Researcher: The binder covers a patch of an acetyltransferase where a helix presents aromatic and charged side chains beside neighbouring loops.

The target is: MSIFETPALALSDVLSVNVRWYRFWLADARAESPRIADATSTPDEMPDDARYYLTRDGQSGFGVAADGTLIGLFSRVKGRGASLVQAAIDRGAVSLDCFDGFLPGYYAGFGFQETERVANWTPGGPDVVFMSLRV

The starting minibinder, of 81 residues, is: RRRVRDDVRSLLDRIRRRFGFRFSARLWLEEDGRSATMRIIITNEDPDNALDAEDLSIIHIFVAYRLNQAYPNSSLEIILR

Modelled complex:
Amino acid sequence: MSIFETPALALSDVLSVNVRWYRFWLADARAESPRIADATSTPDEMPDDARYYLTRDGQSGFGVAADGTLIGLFSRVKGRGASLVQAAIDRGAVSLDCFDGFLPGYYAGFGFQETERVANWTPGGPDVVFMSLRV
Amino acid sequence: RRRVRDDVRSLLDRIRRRFGFRFSARLWLEEDGRSATMRIIITNEDPDNALDAEDLSIIHIFVAYRLNQAYPNSSLEIILR
Repeated sequence: MSIFETPALALSDVLSVNVRWYRFWLADARAESPRIADATSTPDEMPDDARYYLTRDGQSGFGVAADGTLIGLFSRVKGRGASLVQAAIDRGAVSLDCFDGFLPGYYAGFGFQETERVANWTPGGPDVVFMSLRV
Repeated sequence: RRRVRDDVRSLLDRIRRRFGFRFSARLWLEEDGRSATMRIIITNEDPDNALDAEDLSIIHIFVAYRLNQAYPNSSLEIILR
């Protein structure tokens, strides 16, 4: 195990930013990473009325919609996922949706439980899985 | 040895392009061992599409992060004209 592991994010390590700055860094991340581009909405699709957060290096971020939906979670740095999800929960995230596959099991580890499942708009695509936190 | 100054200049250029801002920036970096002070003067050249105080605050955070990664004991001043 290397002593240079990426540090876990503390709650204070994410910055509240306006949507323009969130979109700036999301666009950078999507341009550099096909994985991020496939997993996130485009910057223009991110709603104006959500709260947005970025790490201080601009490499990771997320939004929390007014209804508590976690949106736009991305990271260009490996190993941050758990800290980012927890930071989002601390900032009021209570639900999310994701494509079926790896992610529903991943989010279940944080206490999210599947509440609804709908077929993908694109025939043959993965189901869309809706999940919510349980106390 | 001035790699962080080039990195900051690149960031400012990307911001200028992405947001369509018209500004100029002058950067100074003074080093002393593991310490450094960076000063940036940004001059808006188009009042109709200018950086505001919130934009400057956010730029300060991202530049400070880069400077701190290069120099653990660092200070940063950004002046908007």

How do they meet?

Modeller: The structures and the effects of substitutions all come from computation, with nothing measured. The binder's first helix lies across target Trp21, Phe24 and Trp25 and reaches Asp28. Its second helix also covers Trp21 and extends to the target loops carrying Leu15, Arg56 and Asp57. Each binder mutant is built on and compared with the incumbent, the best design so far.

Researcher: Binder Phe19 rests against target Arg20, Trp21 and Phe24, while binder Arg66 grazes Trp25. Could F19L with R66Q give a tighter hold?

Modeller: No, the predicted hold stays similar, so the starting design remains. Leucine keeps the same partners and glutamine makes no lasting contact, suggesting that position 19 can manage without a ring.

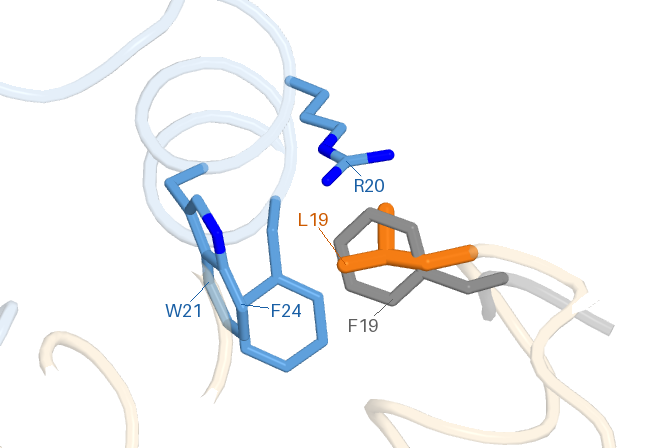
F19L is shown with the old side chain gray, the new one orange, and target Arg20, Trp21 and Phe24 blue. The close-ups each come from a single predicted structure, whose polar contacts are dashed; the text counts only contacts that most of the models share.

Researcher: Binder Arg18 touches target Phe24, hydrogen-bonds to its backbone and forms a salt bridge with Asp28. Binder Ile61 meets target Leu15 and Arg56. What is your verdict on R18H with I61L?

Modeller: Unfavourable; predicted binding goes down. The mutant cannot be placed reliably, but histidine, shorter and mostly uncharged, probably gives up the salt bridge.

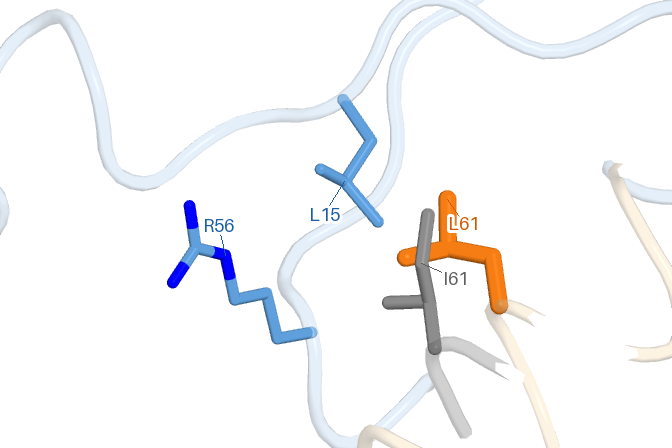
I61L is overlaid on the incumbent's pose beside target Leu15 and Arg56.

Researcher: Binder Phe62 lies against target Trp21, Trp25 and Arg56, and binder Phe19 against the target helix. How does binding shift, if at all, with F19I and F62Y?

Modeller: It shifts downward in the prediction, with no dependable pose. Isoleucine's early branching or the burial of tyrosine's hydroxyl might disturb the packing.

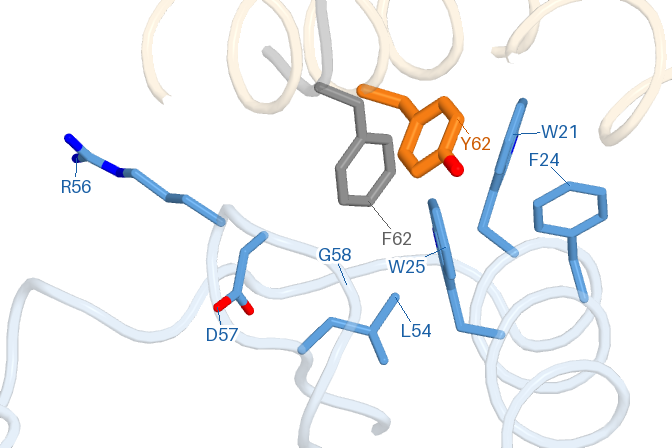
F62Y is overlaid on the incumbent's pose among target Trp21, Phe24, Trp25 and Arg56.

Researcher: Binder Asp55 pairs with target Arg20 and hydrogen-bonds to Trp21, both also touched by binder Phe19. Where does F19W with D55L rank?

Modeller: Far below the incumbent in predicted binding. The pose is uncertain, but leucine cannot supply either polar interaction, and tryptophan may crowd the helix.

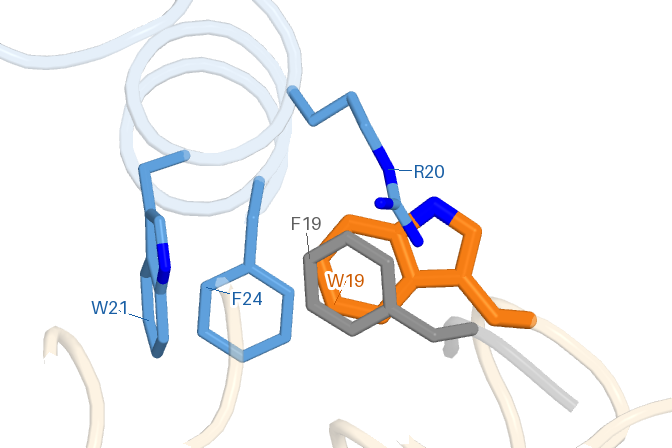
F19W appears beside target Arg20, Trp21 and Phe24.

Researcher: Binder Arg14 forms a salt bridge with target Asp28 and, like binder Phe19, touches Phe24. Does R14Y with F19D weaken binding?

Modeller: Yes, it is predicted to weaken greatly, and no trustworthy pose emerges. Tyrosine removes a positive charge and aspartate brings a negative one to an aromatic surface; either could be costly.

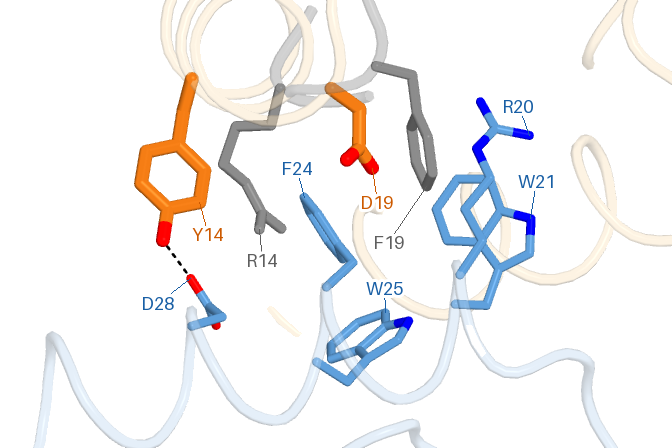
R14Y and F19D appear with target Arg20, Trp21, Phe24 and Asp28.

Researcher: Binder Asp32, on a strand, has no stable target contact, while Ile58, on the second helix, touches target Trp21. Would you keep D32E with I58L or drop it?

Modeller: Keep it; predicted binding improves, making this the incumbent. Binder Leu58 reaches target Val17 as well as Trp21, and Glu32 stays out of contact. Leucine's shape may fill this nonpolar spot better, though neither substitution is tested alone.

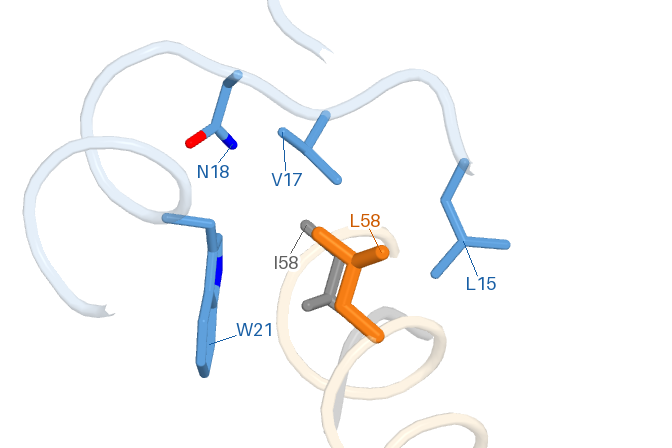
I58L appears among target Leu15, Val17, Asn18 and Trp21.

Researcher: Binder Arg66 now touches target Trp25 and hydrogen-bonds to the Asp57 backbone, while Phe19 keeps its original partners. Could F19Y with R66A tighten the hold?

Modeller: No, the modelled hold is much looser. Tyrosine bonds to the backbone of target Arg20 and Phe24 but leaves Trp21. Alanine makes no steady contact, and binder Ile61 loses target Arg56. The new bonds apparently fail to repay those losses.

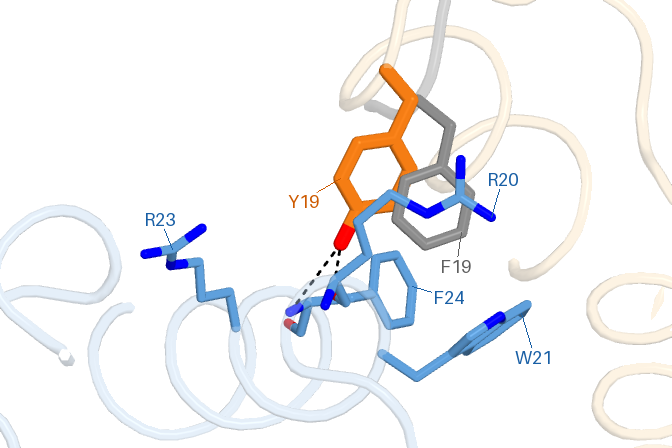
F19Y is drawn with target Arg20, Trp21, Arg23 and Phe24.

Researcher: On the binder's second helix, Leu56 has no regular partner and Tyr65 leans on target Arg56 and Asp57. What is the verdict on L56I with Y65A?

Modeller: Favourable; computed binding goes up, and both carry forward. Alanine keeps tyrosine's partners, while isoleucine stays out of contact. Binder Phe62 gains target Leu54 and Gly58, although the Val17 contact and Asp57 backbone bond disappear. A smaller residue at 65 may let the helix settle against the loop.

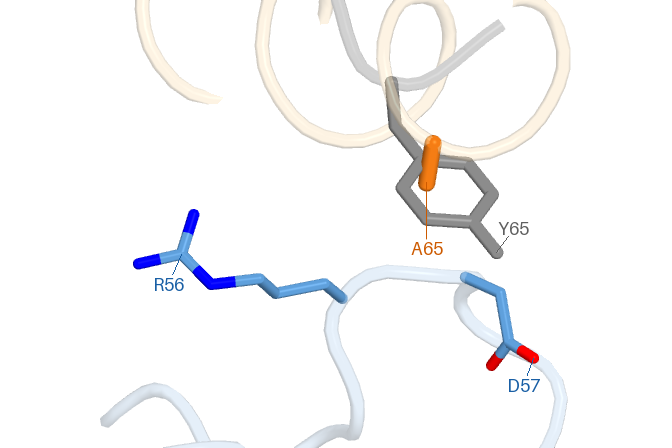
Y65A is drawn beside target Arg56 and Asp57.

Researcher: Binder Ile59 touches target Trp21, and Phe62 sits between the target's Trp21, Trp25 and that loop. Does binding shift with I59M and F62W?

Modeller: Predicted binding shifts sharply downward. Both keep most or all of their partners, and binder Asp55 gains packing against Trp21, but tryptophan loses target Gly58 and binder Arg18 loses its hydrogen bond and salt bridge. The larger ring may unsettle the fit.

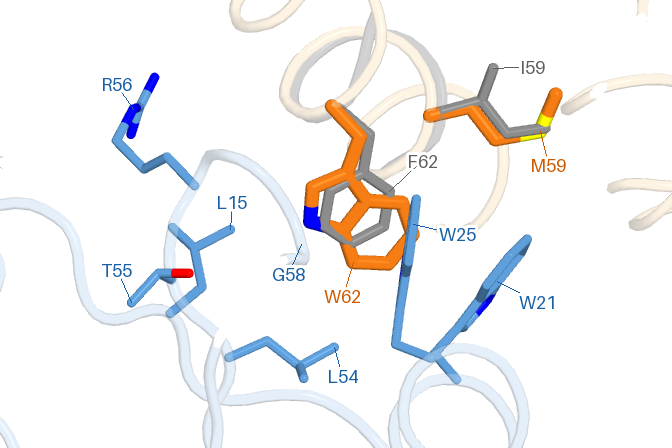
F62W and I59M appear with target Trp21, Trp25, Leu54 and Arg56.

Researcher: Binder Arg14 still pairs with target Asp28, and Phe62 occupies that same niche. How does R14N with F62Y rank?

Modeller: Far below the incumbent in the prediction, and the pose moves. Tyrosine leaves target Trp21 and the loop and hydrogen-bonds to Asp28. Asparagine touches only Phe24, and both salt bridges to Asp28 vanish. The hydroxyl may favour a polar partner at the expense of packing.

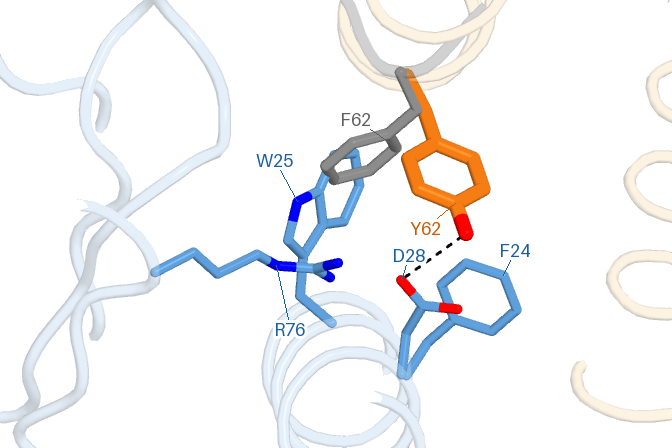
F62Y is shown near target Phe24, Trp25, Asp28 and Arg76, with the old binder overlaid on the new pose.

Researcher: Binder Phe19 and Ile61 touch target Arg20 and Arg56 respectively, along with nonpolar neighbours. Does F19E with I61D weaken binding?

Modeller: Yes, severely, according to the prediction. Each acid forms a salt bridge with its arginine but abandons the nonpolar packing. Salt bridges that compete with water probably cannot replace that buried surface.

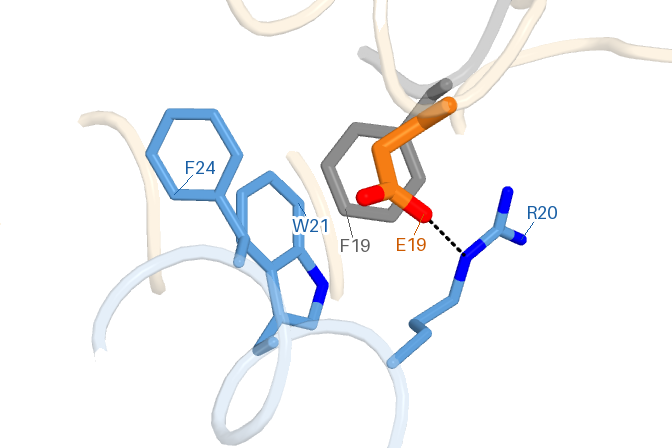
F19E appears beside target Arg20, Trp21 and Phe24.

Researcher: Binder Arg16, in the first helix, and Leu51, in a loop, lack stable target contacts; Phe19 meets target Arg20, Trp21 and Phe24. Would you keep R16A, F19L and L51P together?

Modeller: Keep them; modelled binding improves, giving a new incumbent. Leucine retains Arg20 and Trp21, and the other two remain out of contact. Binder Leu58 regains target Val17, while Arg18 loses its bond to the target backbone. These contacts do not clearly explain the gain, and F19L with R66Q was neutral.

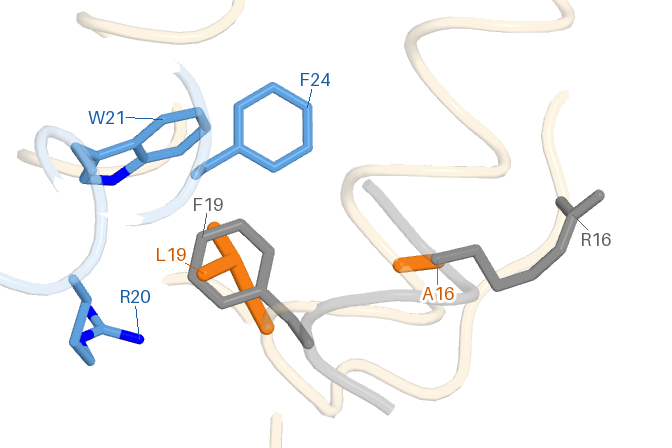
F19L and R16A are drawn with target Arg20, Trp21 and Phe24.

Researcher: Binder Asp55 hydrogen-bonds to target Trp21, Ile59 rests against that ring, and Ala65 touches target Asp57. Could D55L, I59R and A65D give a tighter hold?

Modeller: No, a far looser one is expected, and the placement is unreliable. Plausible costs include the missing hydrogen bond, a charge against the ring, and repulsion between the aspartates.

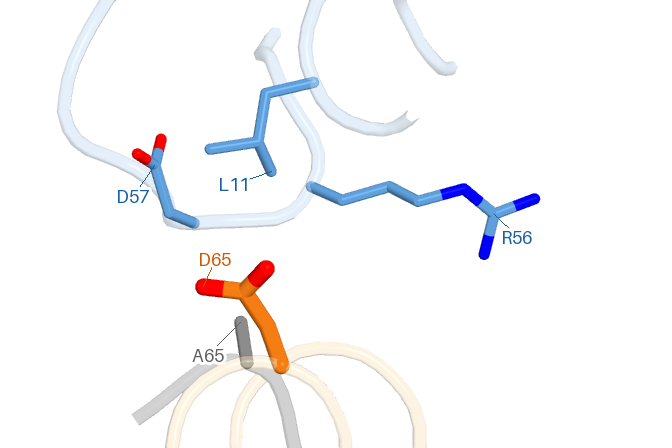
A65D appears with the target's Leu11, Arg56 and Asp57.

Researcher: Binder Leu11 touches target Phe24 and Trp25, Leu19 meets target Arg20 and Trp21, and Ala65 meets target Asp57. Your verdict on L11I, L19F and A65G?

Modeller: Very unfavourable; predicted binding falls steeply. Phenylalanine reaches Phe24, but isoleucine loses it, glycine loses Asp57, and binder Arg18 loses its salt bridge. Phenylalanine served in earlier incumbents, so suspicion falls on the branching at 11 or on glycine loosening the helix.

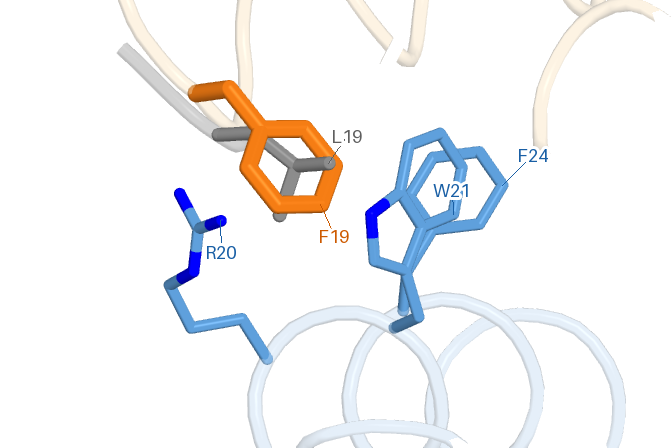
L19F appears beside target Arg20, Trp21 and Phe24.

Researcher: Binder Ile61 and Phe62 both touch target Leu15 and Arg56, with Phe62 also against Gly58 and the tryptophans. What shift, if any, comes with I61V and F62Y?

Modeller: A large downward one in computed binding. Valine keeps its partners, while tyrosine trades target Leu15 for Asp57. That modest change explains little, though burying a hydroxyl could be expensive.

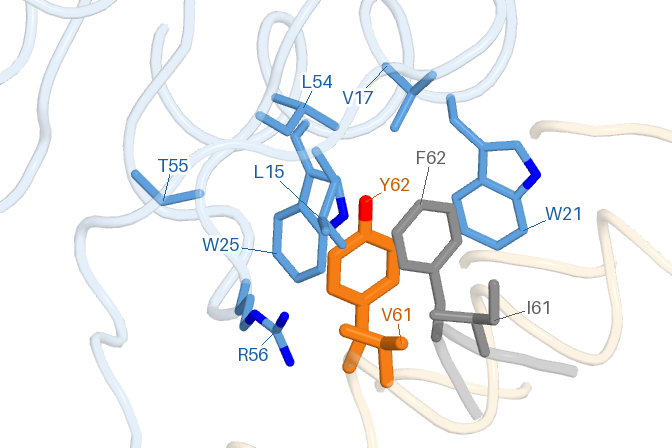
F62Y and I61V appear among target Leu15, Trp21, Trp25 and Arg56.

Researcher: Binder Arg14 meets target Phe24 and Asp28, and Ile15 meets target Trp21 and Phe24. Where does R14K with I15W rank?

Modeller: Far below the incumbent for predicted binding. Both keep their partners and binder Glu54 gains a backbone bond to target Asn18, but binder Arg18 loses its salt bridge. Tryptophan's bulk may displace that nearby arginine.

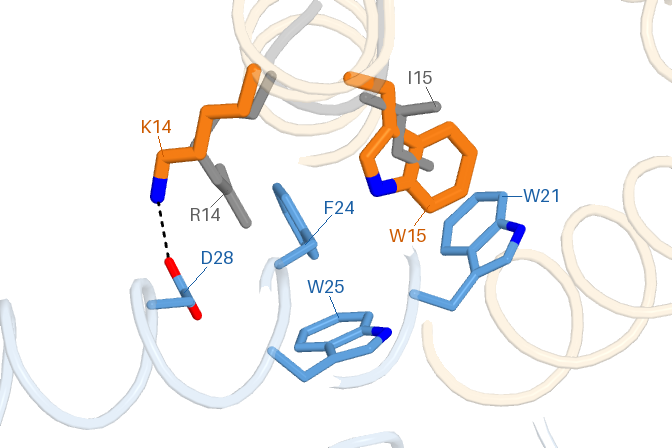
I15W and R14K are drawn with target Trp21, Phe24, Trp25 and Asp28.

Researcher: Binder Arg18 meets target Phe24 and Asp28, loop residue Phe21 brushes target Arg20, and Ile61 meets target Leu15 and Arg56. Do R18V, F21H and I61L weaken binding?

Modeller: Yes, the predicted loss is large. Histidine and leucine preserve the old contacts, and binder Phe62 adds target Asp57, but valine keeps only Phe24. The missing salt bridge is a likely cost, although both mutants replacing Arg18 also carry I61L.

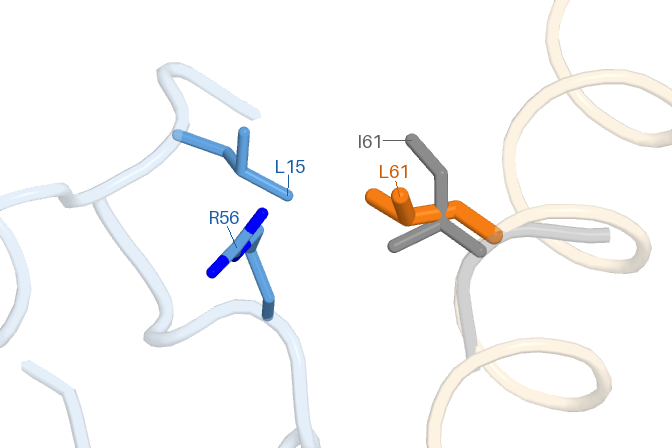
I61L appears beside target Leu15 and Arg56.

Researcher: Binder Leu11 lies against target Phe24 and Trp25, and Ile59 against target Trp21. Would you keep or drop L11F with I59W?

Modeller: Drop it; predicted binding suffers. Phenylalanine adds Trp21, tryptophan retains it, and binder Arg18 recovers its bond to the target backbone. The contacts do not explain the loss, though the larger rings may fit with strain.

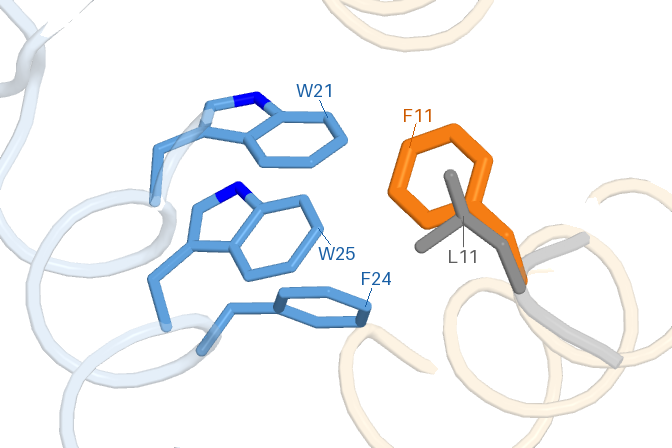
L11F is drawn with target Trp21, Phe24 and Trp25.

Researcher: Which design is best overall?

Modeller: The one carrying R16A, F19L, D32E, L51P, L56I, I58L and Y65A. Its predicted binding is far better than the starting design's, and its interface is modelled with confidence.

Its sequence is: RRRVRDDVRSLLDRIARRLGFRFSARLWLEEEGRSATMRIIITNEDPDNAPDAEDISLIHIFVAARLNQAYPNSSLEIILR

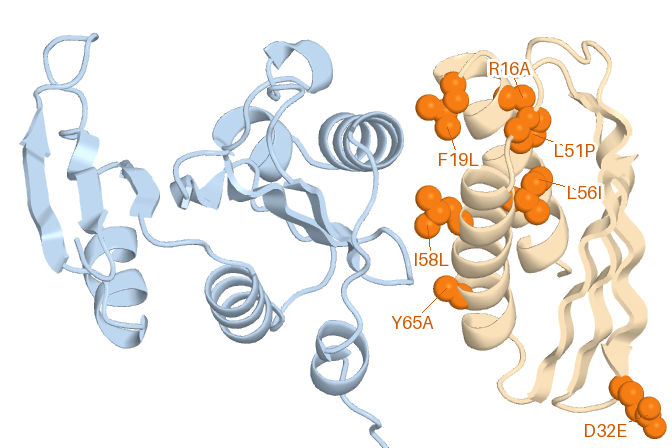
The final complex shows the target in pale blue, the binder in pale orange, and side chains that differ from the start as orange spheres.

Researcher: What does this target want from a binder?

Modeller: The predictions favour medium-sized nonpolar side chains at binder positions 11, 15, 19, 58 and 59, covering target Trp21, Phe24 and Trp25, with Leu58 reaching target Val17. Toward the loops, they favour binder Ile61 and Phe62 against target Leu15 and Arg56, and a small alanine at 65 beside target Asp57. Around that core, binder Arg14 and Arg18 pair with target Asp28, and binder Asp55 hydrogen-bonds to Trp21.

They disfavour mutants that put charges in the packing positions, enlarge them to tryptophan, add a hydroxyl at 19 or 62, or remove those polar partners. Because the substitutions always come in groups, each preference for a single position remains an inference.